The target is a bacterial nucleic acid binding protein, or possibly one domain of it.

Target sequence: MIRRIFVVDTNVLVAGVITSRPDAPTARLVDAMLEGRIVYLLSPELLREYEQVLMRPAIARLHGLSSPDIETILTEITANAIWREPLADTKHSAPDAKDSHIWALLANEAQAILITGDKPLIDNPRPGSSVITPASWVDHFD

Starting binder, a 63-residue helical miniprotein: SEELLEQLLEEMESFDERYERYKRRVREALGEDDEEEIQRSLDSYRNYMMSKLAELMAKLARQ

Structure prediction before any mutation:
């Protein structure tokens, strides 16, 4: 049985929380995470990034959720995730150092598929890893 | 504060139940044949739960 395991980029999660359109690909992806319809990796570093970005004032104004609401969402995401504590990637570097924690996950899970809309990540994938957009995930895996 | 203490006590009281529920979910997601990967996930989740408890205890100590 071939199992599909994903890594969800922070901007995808944040976009899914912000959007008012329930049929948007990022909204459907976040719903799948909350409902357990997608198997995805999480690490302490990725969770911290999710929390930090969702709590930024400019982002909070867009989604309108309170800190307790965000904590509830992240609690469900942590409960549904495949948790990892990856070692740093010693073979390849992410295009931007701020994404090093994503490369660490991909280095330690060769079959994982990164979901992102970020063009630098799409154009410069980690060698040996697959990258898809949220729309592609909806079309082929939801 | 009373809210922070209440939160800590709830985290402590629910710890075993949340761990066992997580274990069932991970086994469903990865499959029974993946014992090494299941165990990696369980250990990492336990570490996250312990760190959350430690953070709450540190906050209480500073009040």

The target's site centres on a loop running from A81 through I82, W83 and R84 to E85, offering nonpolar, aromatic and charged surfaces. Around it lie V39, E109 and the helical residues L47, E71, T78, A79, N80 and N108. Two binder helices face this site. All structures and binding effects here are predicted by computation, not measured in a laboratory.

## Step 1: positions 22, 40, 41 and 44

Q: Do Y22->L, R40->Y, S41->L and S44->Q together compromise binding?

A: Yes, predicted binding falls sharply, with no reliable pose. The original residues hydrogen-bond to the target's A81, W83 and E85 and form a salt bridge with its E109. Several polar links are at stake, so no single edit can be blamed.

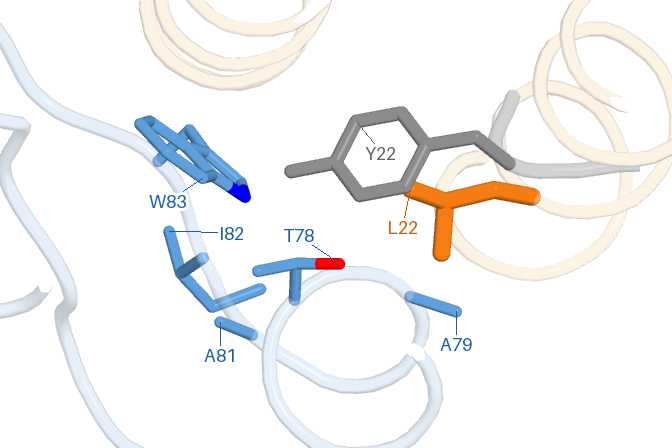
Y22->L overlaid on the earlier pose near target A79, A81 and W83, with the old side chain gray, the new one orange and target residues blue. Each close-up shows one of several predicted models, with close polar atoms joined by dashes; only those that persist from model to model count as bonds in the text.

## Step 2: positions 25, 29, 34 and 44

Q: Is the variant with R25->M, A29->F, D34->W and S44->Y a stronger or weaker binder than the current lead?

A: Much weaker in the prediction, and its placement is uncertain. Methionine cannot keep R25's hydrogen bond to target N80, and three small residues become aromatic. Crowding is plausible, but the effects cannot be separated.

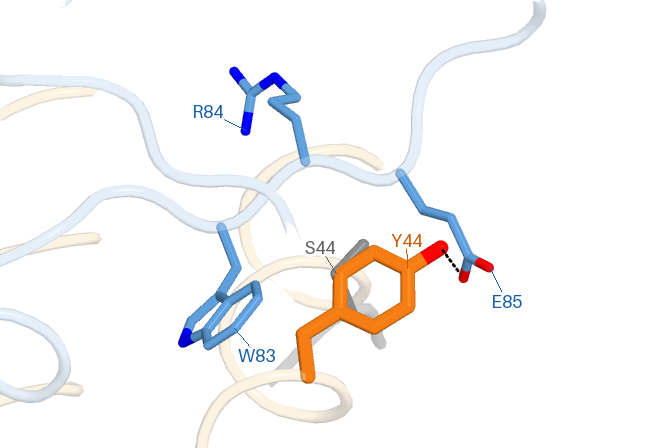
S44->Y with target W83, R84 and E85.

## Step 3: position 45

Q: Is Y45->D likely to hurt the interaction?

A: Yes, it is predicted to hurt badly, leaving no dependable pose. The binder's Y45 rests against target W83. A short, charged aspartate probably cannot replace that broad aromatic surface.

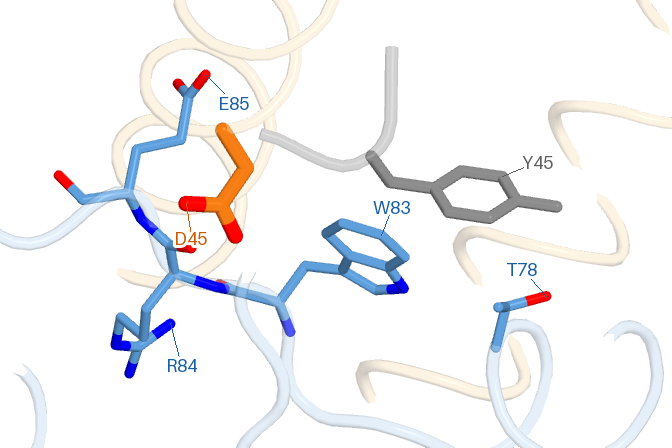
Y45->D overlaid on the earlier pose near target T78 and W83.

## Step 4: position 44

Q: Would passing over S44->Y on its own mean missing a better binder?

A: No, predicted binding declines. Serine touches target W83, R84 and E85 and hydrogen-bonds to E85, whereas tyrosine keeps only W83. The binder's R40 also leaves target R84, although Y45 gains target T78 and A79. The ring may be too large to sit close to the loop.

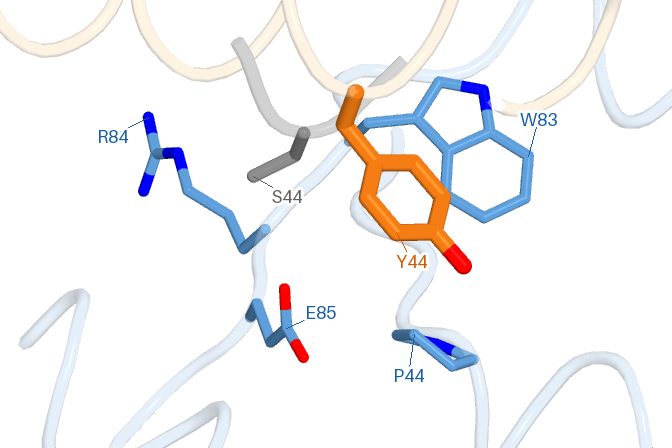
S44->Y with target P44, W83, R84 and E85.

## Step 5: positions 25, 37, 41 and 47

Q: Do R25->Q, E37->K, S41->G and N47->I give the target a stronger partner?

A: No, a far weaker one is predicted, without a trustworthy pose. Lysine puts a positive charge where E37 pairs with target R84. The other edits replace hydrogen-bond partners of the target's N80, W83 and E85. Any of these could contribute.

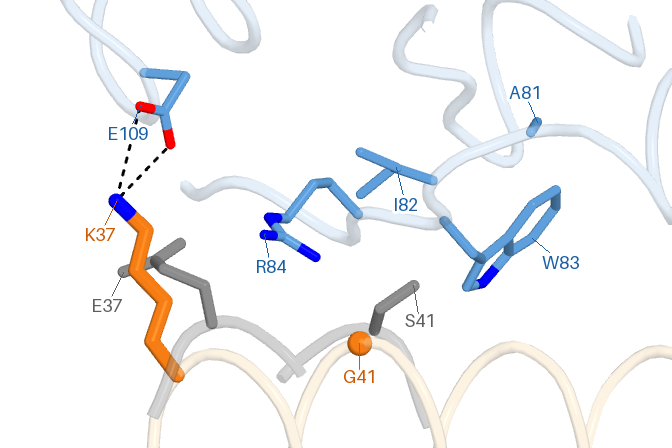
E37->K and S41->G with target W83, R84 and E109.

## Step 6: position 22

Q: Does Y22->H compromise binding?

A: Yes, modelled binding weakens. Tyrosine lies against target A79 and W83 and hydrogen-bonds to the backbone of A81 and W83. Histidine makes only a backbone bond to A79, probably because it is shorter. The binder's N47 also loses target E85, and gains such as a salt bridge from binder R21 to target E76 do not compensate.

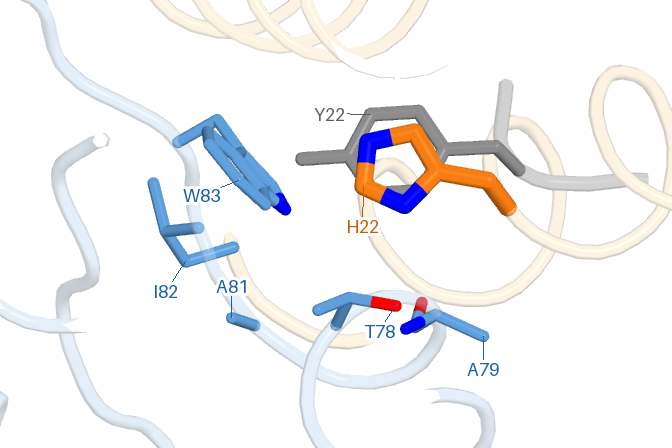
Y22->H with target A79, A81 and W83.

## Step 7: position 44

Q: Is the S44->G variant stronger or weaker than the current lead?

A: Stronger, by prediction, and it becomes the current lead. Serine's contacts, including its bond to target E85, give way to a hydrogen bond from the glycine backbone to target W83. The binder's Y45 shifts from W83 to target T78 and A79. Given the tyrosine result, removing bulk here may let the helix settle closer.

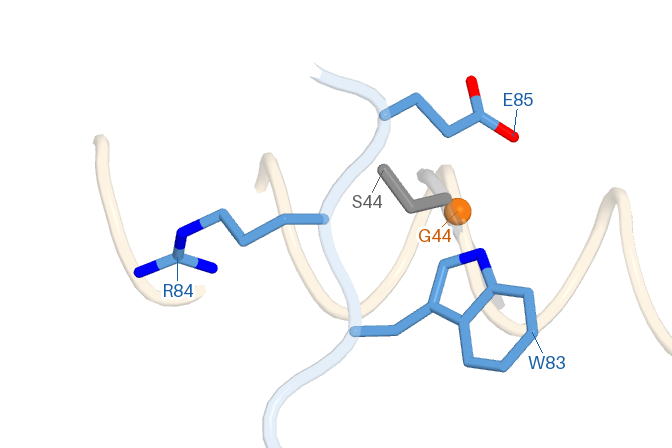
S44->G with target W83, R84 and E85.

## Step 8: position 30

Q: Is L30->E likely to hurt the interaction?

A: Yes, a large loss is predicted. Glutamate still touches target I82 and adds a salt bridge to R84, but binder V26 loses I82 and binder S41 loses a hydrogen bond to R84. Placing a charge against nonpolar I82 probably costs more than the bridge returns.

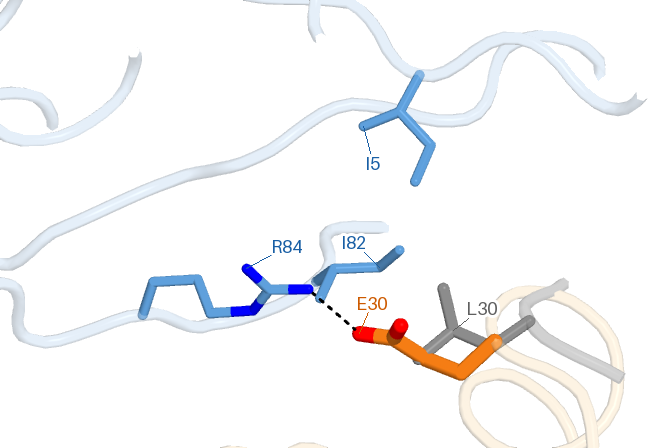
L30->E with target I82 and R84.

## Step 9: position 26

Q: Would skipping V26->Y mean missing a better binder?

A: No, computed binding drops steeply. Both residues contact target I82. Binder L30 gains target I5 and binder E37 gains packing against target R84, while binder S41 loses its bond to R84. The contacts do not explain so large a drop, though the ring may strain the fit.

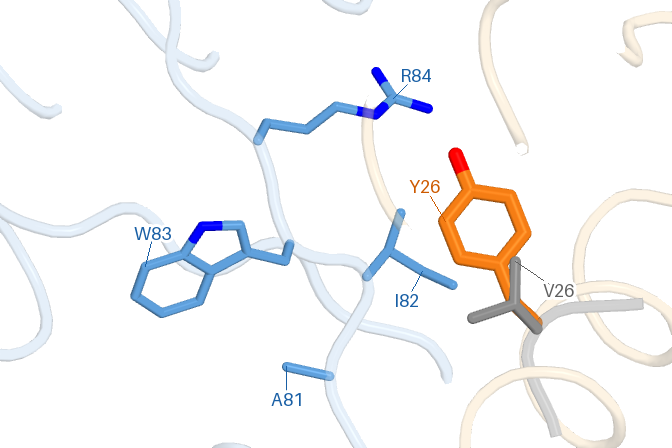
V26->Y with target I82 and R84.

## Step 10: position 29

Q: Does A29->I give the target a stronger partner?

A: Yes, it is predicted to, and the edit joins the current lead. Alanine touches only target V39. Isoleucine spans V39 and I82, and its backbone hydrogen-bonds to target R3. Binder Y22 and Y45 regain packing against target W83, although G44 loses its bond there. The branched side chain probably fills spare nonpolar space.

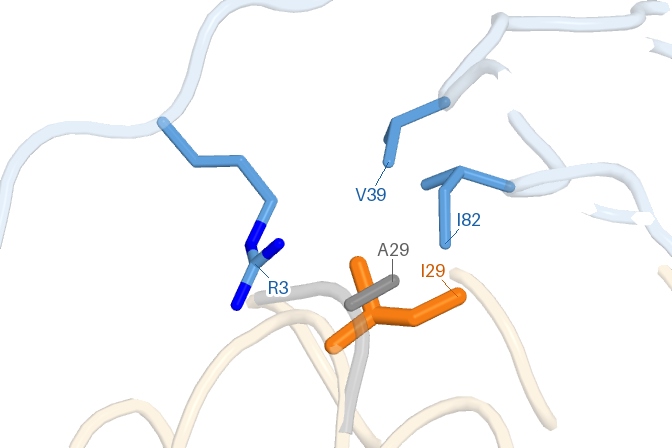
A29->I with target R3, V39 and I82.

## Step 11: position 41

Q: Does S41->M compromise binding?

A: Yes, severely in the model. Serine hydrogen-bonds to target R84 and the W83 backbone, while methionine only leans on I82. Binder Y22 loses its packing on W83 and binder L30 loses I82, as new contacts form around binder R21 and R25. This suggests the long side chain displaces its neighbours.

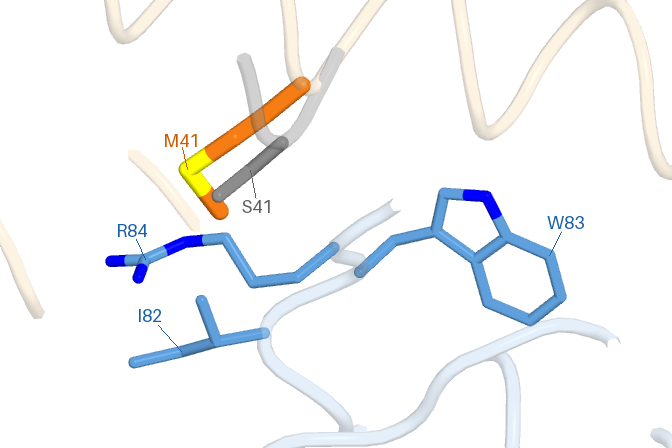
S41->M with target I82, W83 and R84.

## Step 12: position 25

Q: Is the R25->P variant stronger or weaker than the current lead?

A: It is predicted to be far weaker, with no convincing pose. Arginine lies against target N80. Proline lacks both its reach and the backbone NH that a helix needs, so it may distort the binder's first helix.

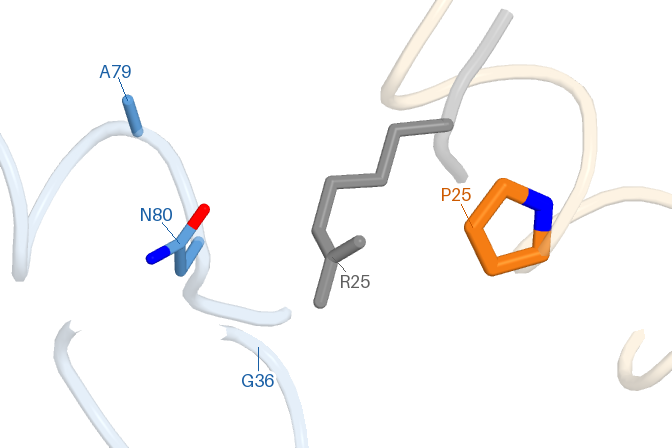
R25->P overlaid on the earlier pose near target G36, A79 and N80.

## Step 13: position 45

Q: Is Y45->F likely to hurt the interaction?

A: Yes, the predicted loss is large. The ring moves from target W83 to T78, and binder R40 loses its salt bridge to target E109. Only a hydroxyl is removed, and it shows no hydrogen bond to the target, so the size of the effect is unexplained.

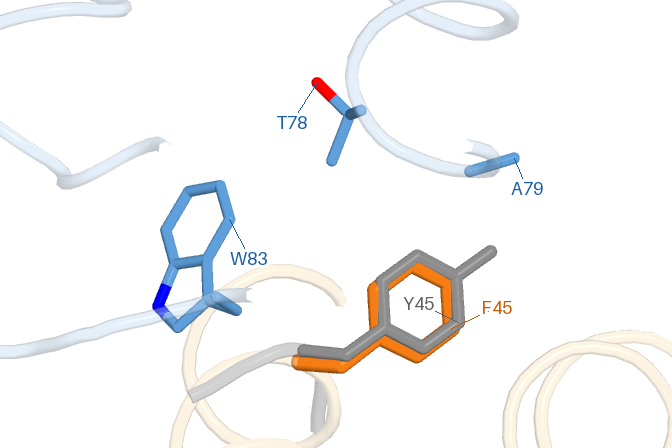
Y45->F with target T78, A79 and W83.

## Step 14: positions 41, 44, 45 and 48

Q: Would leaving out the variant with S41->F, G44->Q, Y45->W and Y48->A mean missing a better binder?

A: No, predicted binding falls heavily and the pose is unresolved. Three residues near target W83 grow, while alanine removes the ring that covers target L47, T78 and W83. Both crowding and lost packing are possible.

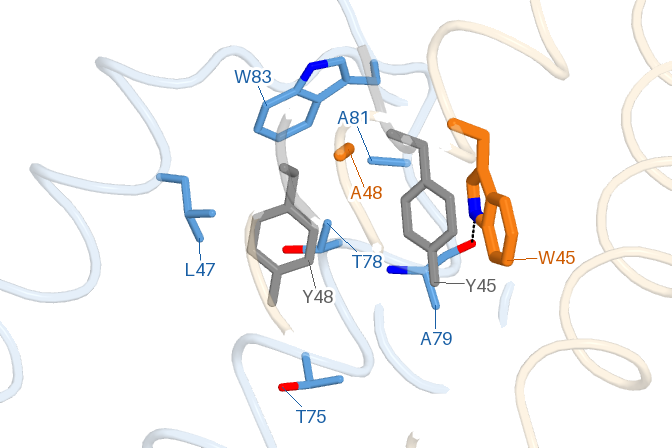
Y45->W and Y48->A with target L47, T78 and W83.

## Step 15: positions 17, 34, 40 and 41

Q: Do E17->D, D34->N, R40->E and S41->A give the target a stronger partner?

A: Yes, a stronger one is predicted, and all four enter the current lead. Binder R40 pairs with target E109 but sits beside the like-charged R84. Glutamate instead forms a salt bridge with R84 and a hydrogen bond to target N108. Alanine gives up serine's hydrogen bonds and just grazes target I82 and W83. Binder positions 17 and 34 make no lasting target contact before or after. The charge reversal is an attractive explanation, but it is not tested alone.

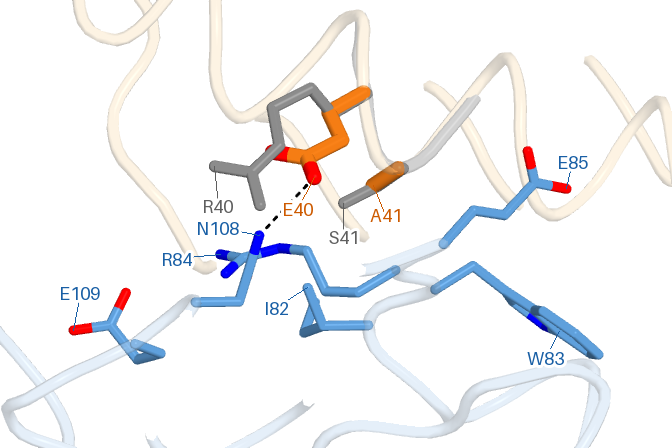
R40->E and S41->A with target W83, R84, N108 and E109.

## Step 16: positions 7, 21, 48 and 51

Q: Do Q7->K, R21->E, Y48->F and S51->D compromise binding?

A: Yes, predicted binding suffers greatly. Yet lysine gains a salt bridge to target E71, phenylalanine keeps tyrosine's packing on target L47, T78 and W83, and binder positions 21 and 51 still have no steady target partner. The contacts do not account for the decline.

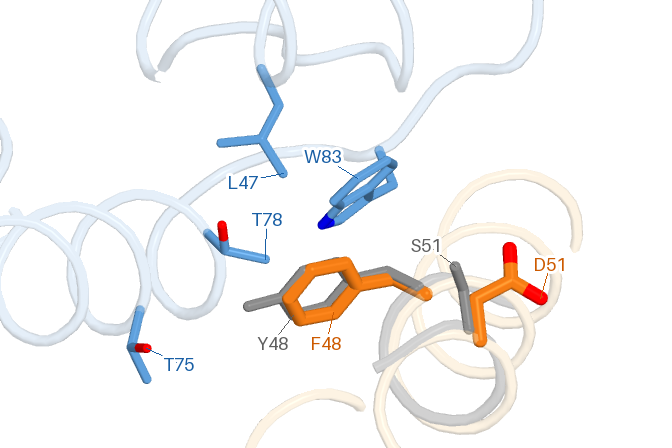
Y48->F and S51->D with target L47, T78 and W83.

## The final design

The best design comes from step 15 and carries S44->G, A29->I, E17->D, D34->N, R40->E and S41->A. It is predicted to bind far better than the start, with a confidently modelled interface.

Final sequence: SEELLEQLLEEMESFDDRYERYKRRVREILGEDNEEEIQEALDGYRNYMMSKLAELMAKLARQ

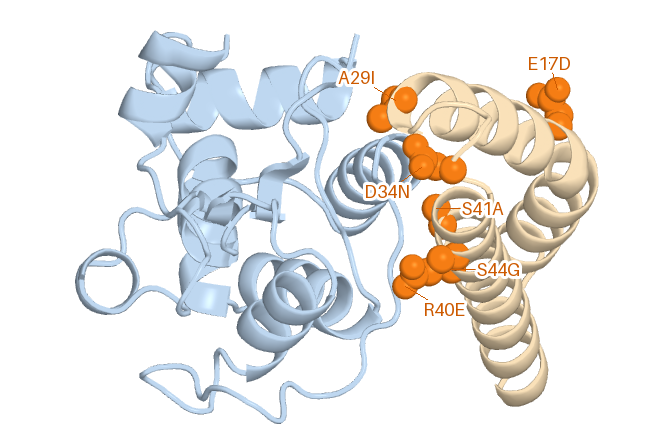
The final complex, with the target pale blue, the binder pale orange and side chains that differ from the start as orange spheres.

## What this target wants

The predictions favor binder tyrosines at 22, 45 and 48 around target W83, with Y22 also bonding to the loop's backbone. The target's V39 and I82 suit aliphatic partners, here I29 and L30, with a compact valine nearby at 26. Small residues are favored at binder positions 41 and 44.

At the edges, binder E37 and E40 pair with target R84, though the benefit of E40 is seen only alongside other edits. Binder R25 meets target N80, binder N47 bonds to target E85, and binder K52 pairs with target E71.

The predictions argue against bulk at binder positions 26, 41 and 44, a negative charge at 30 or 45, and proline at 25. Even swapping in another aromatic, histidine at 22 or phenylalanine at 45, is disfavored. An added salt bridge does not by itself ensure better predicted binding.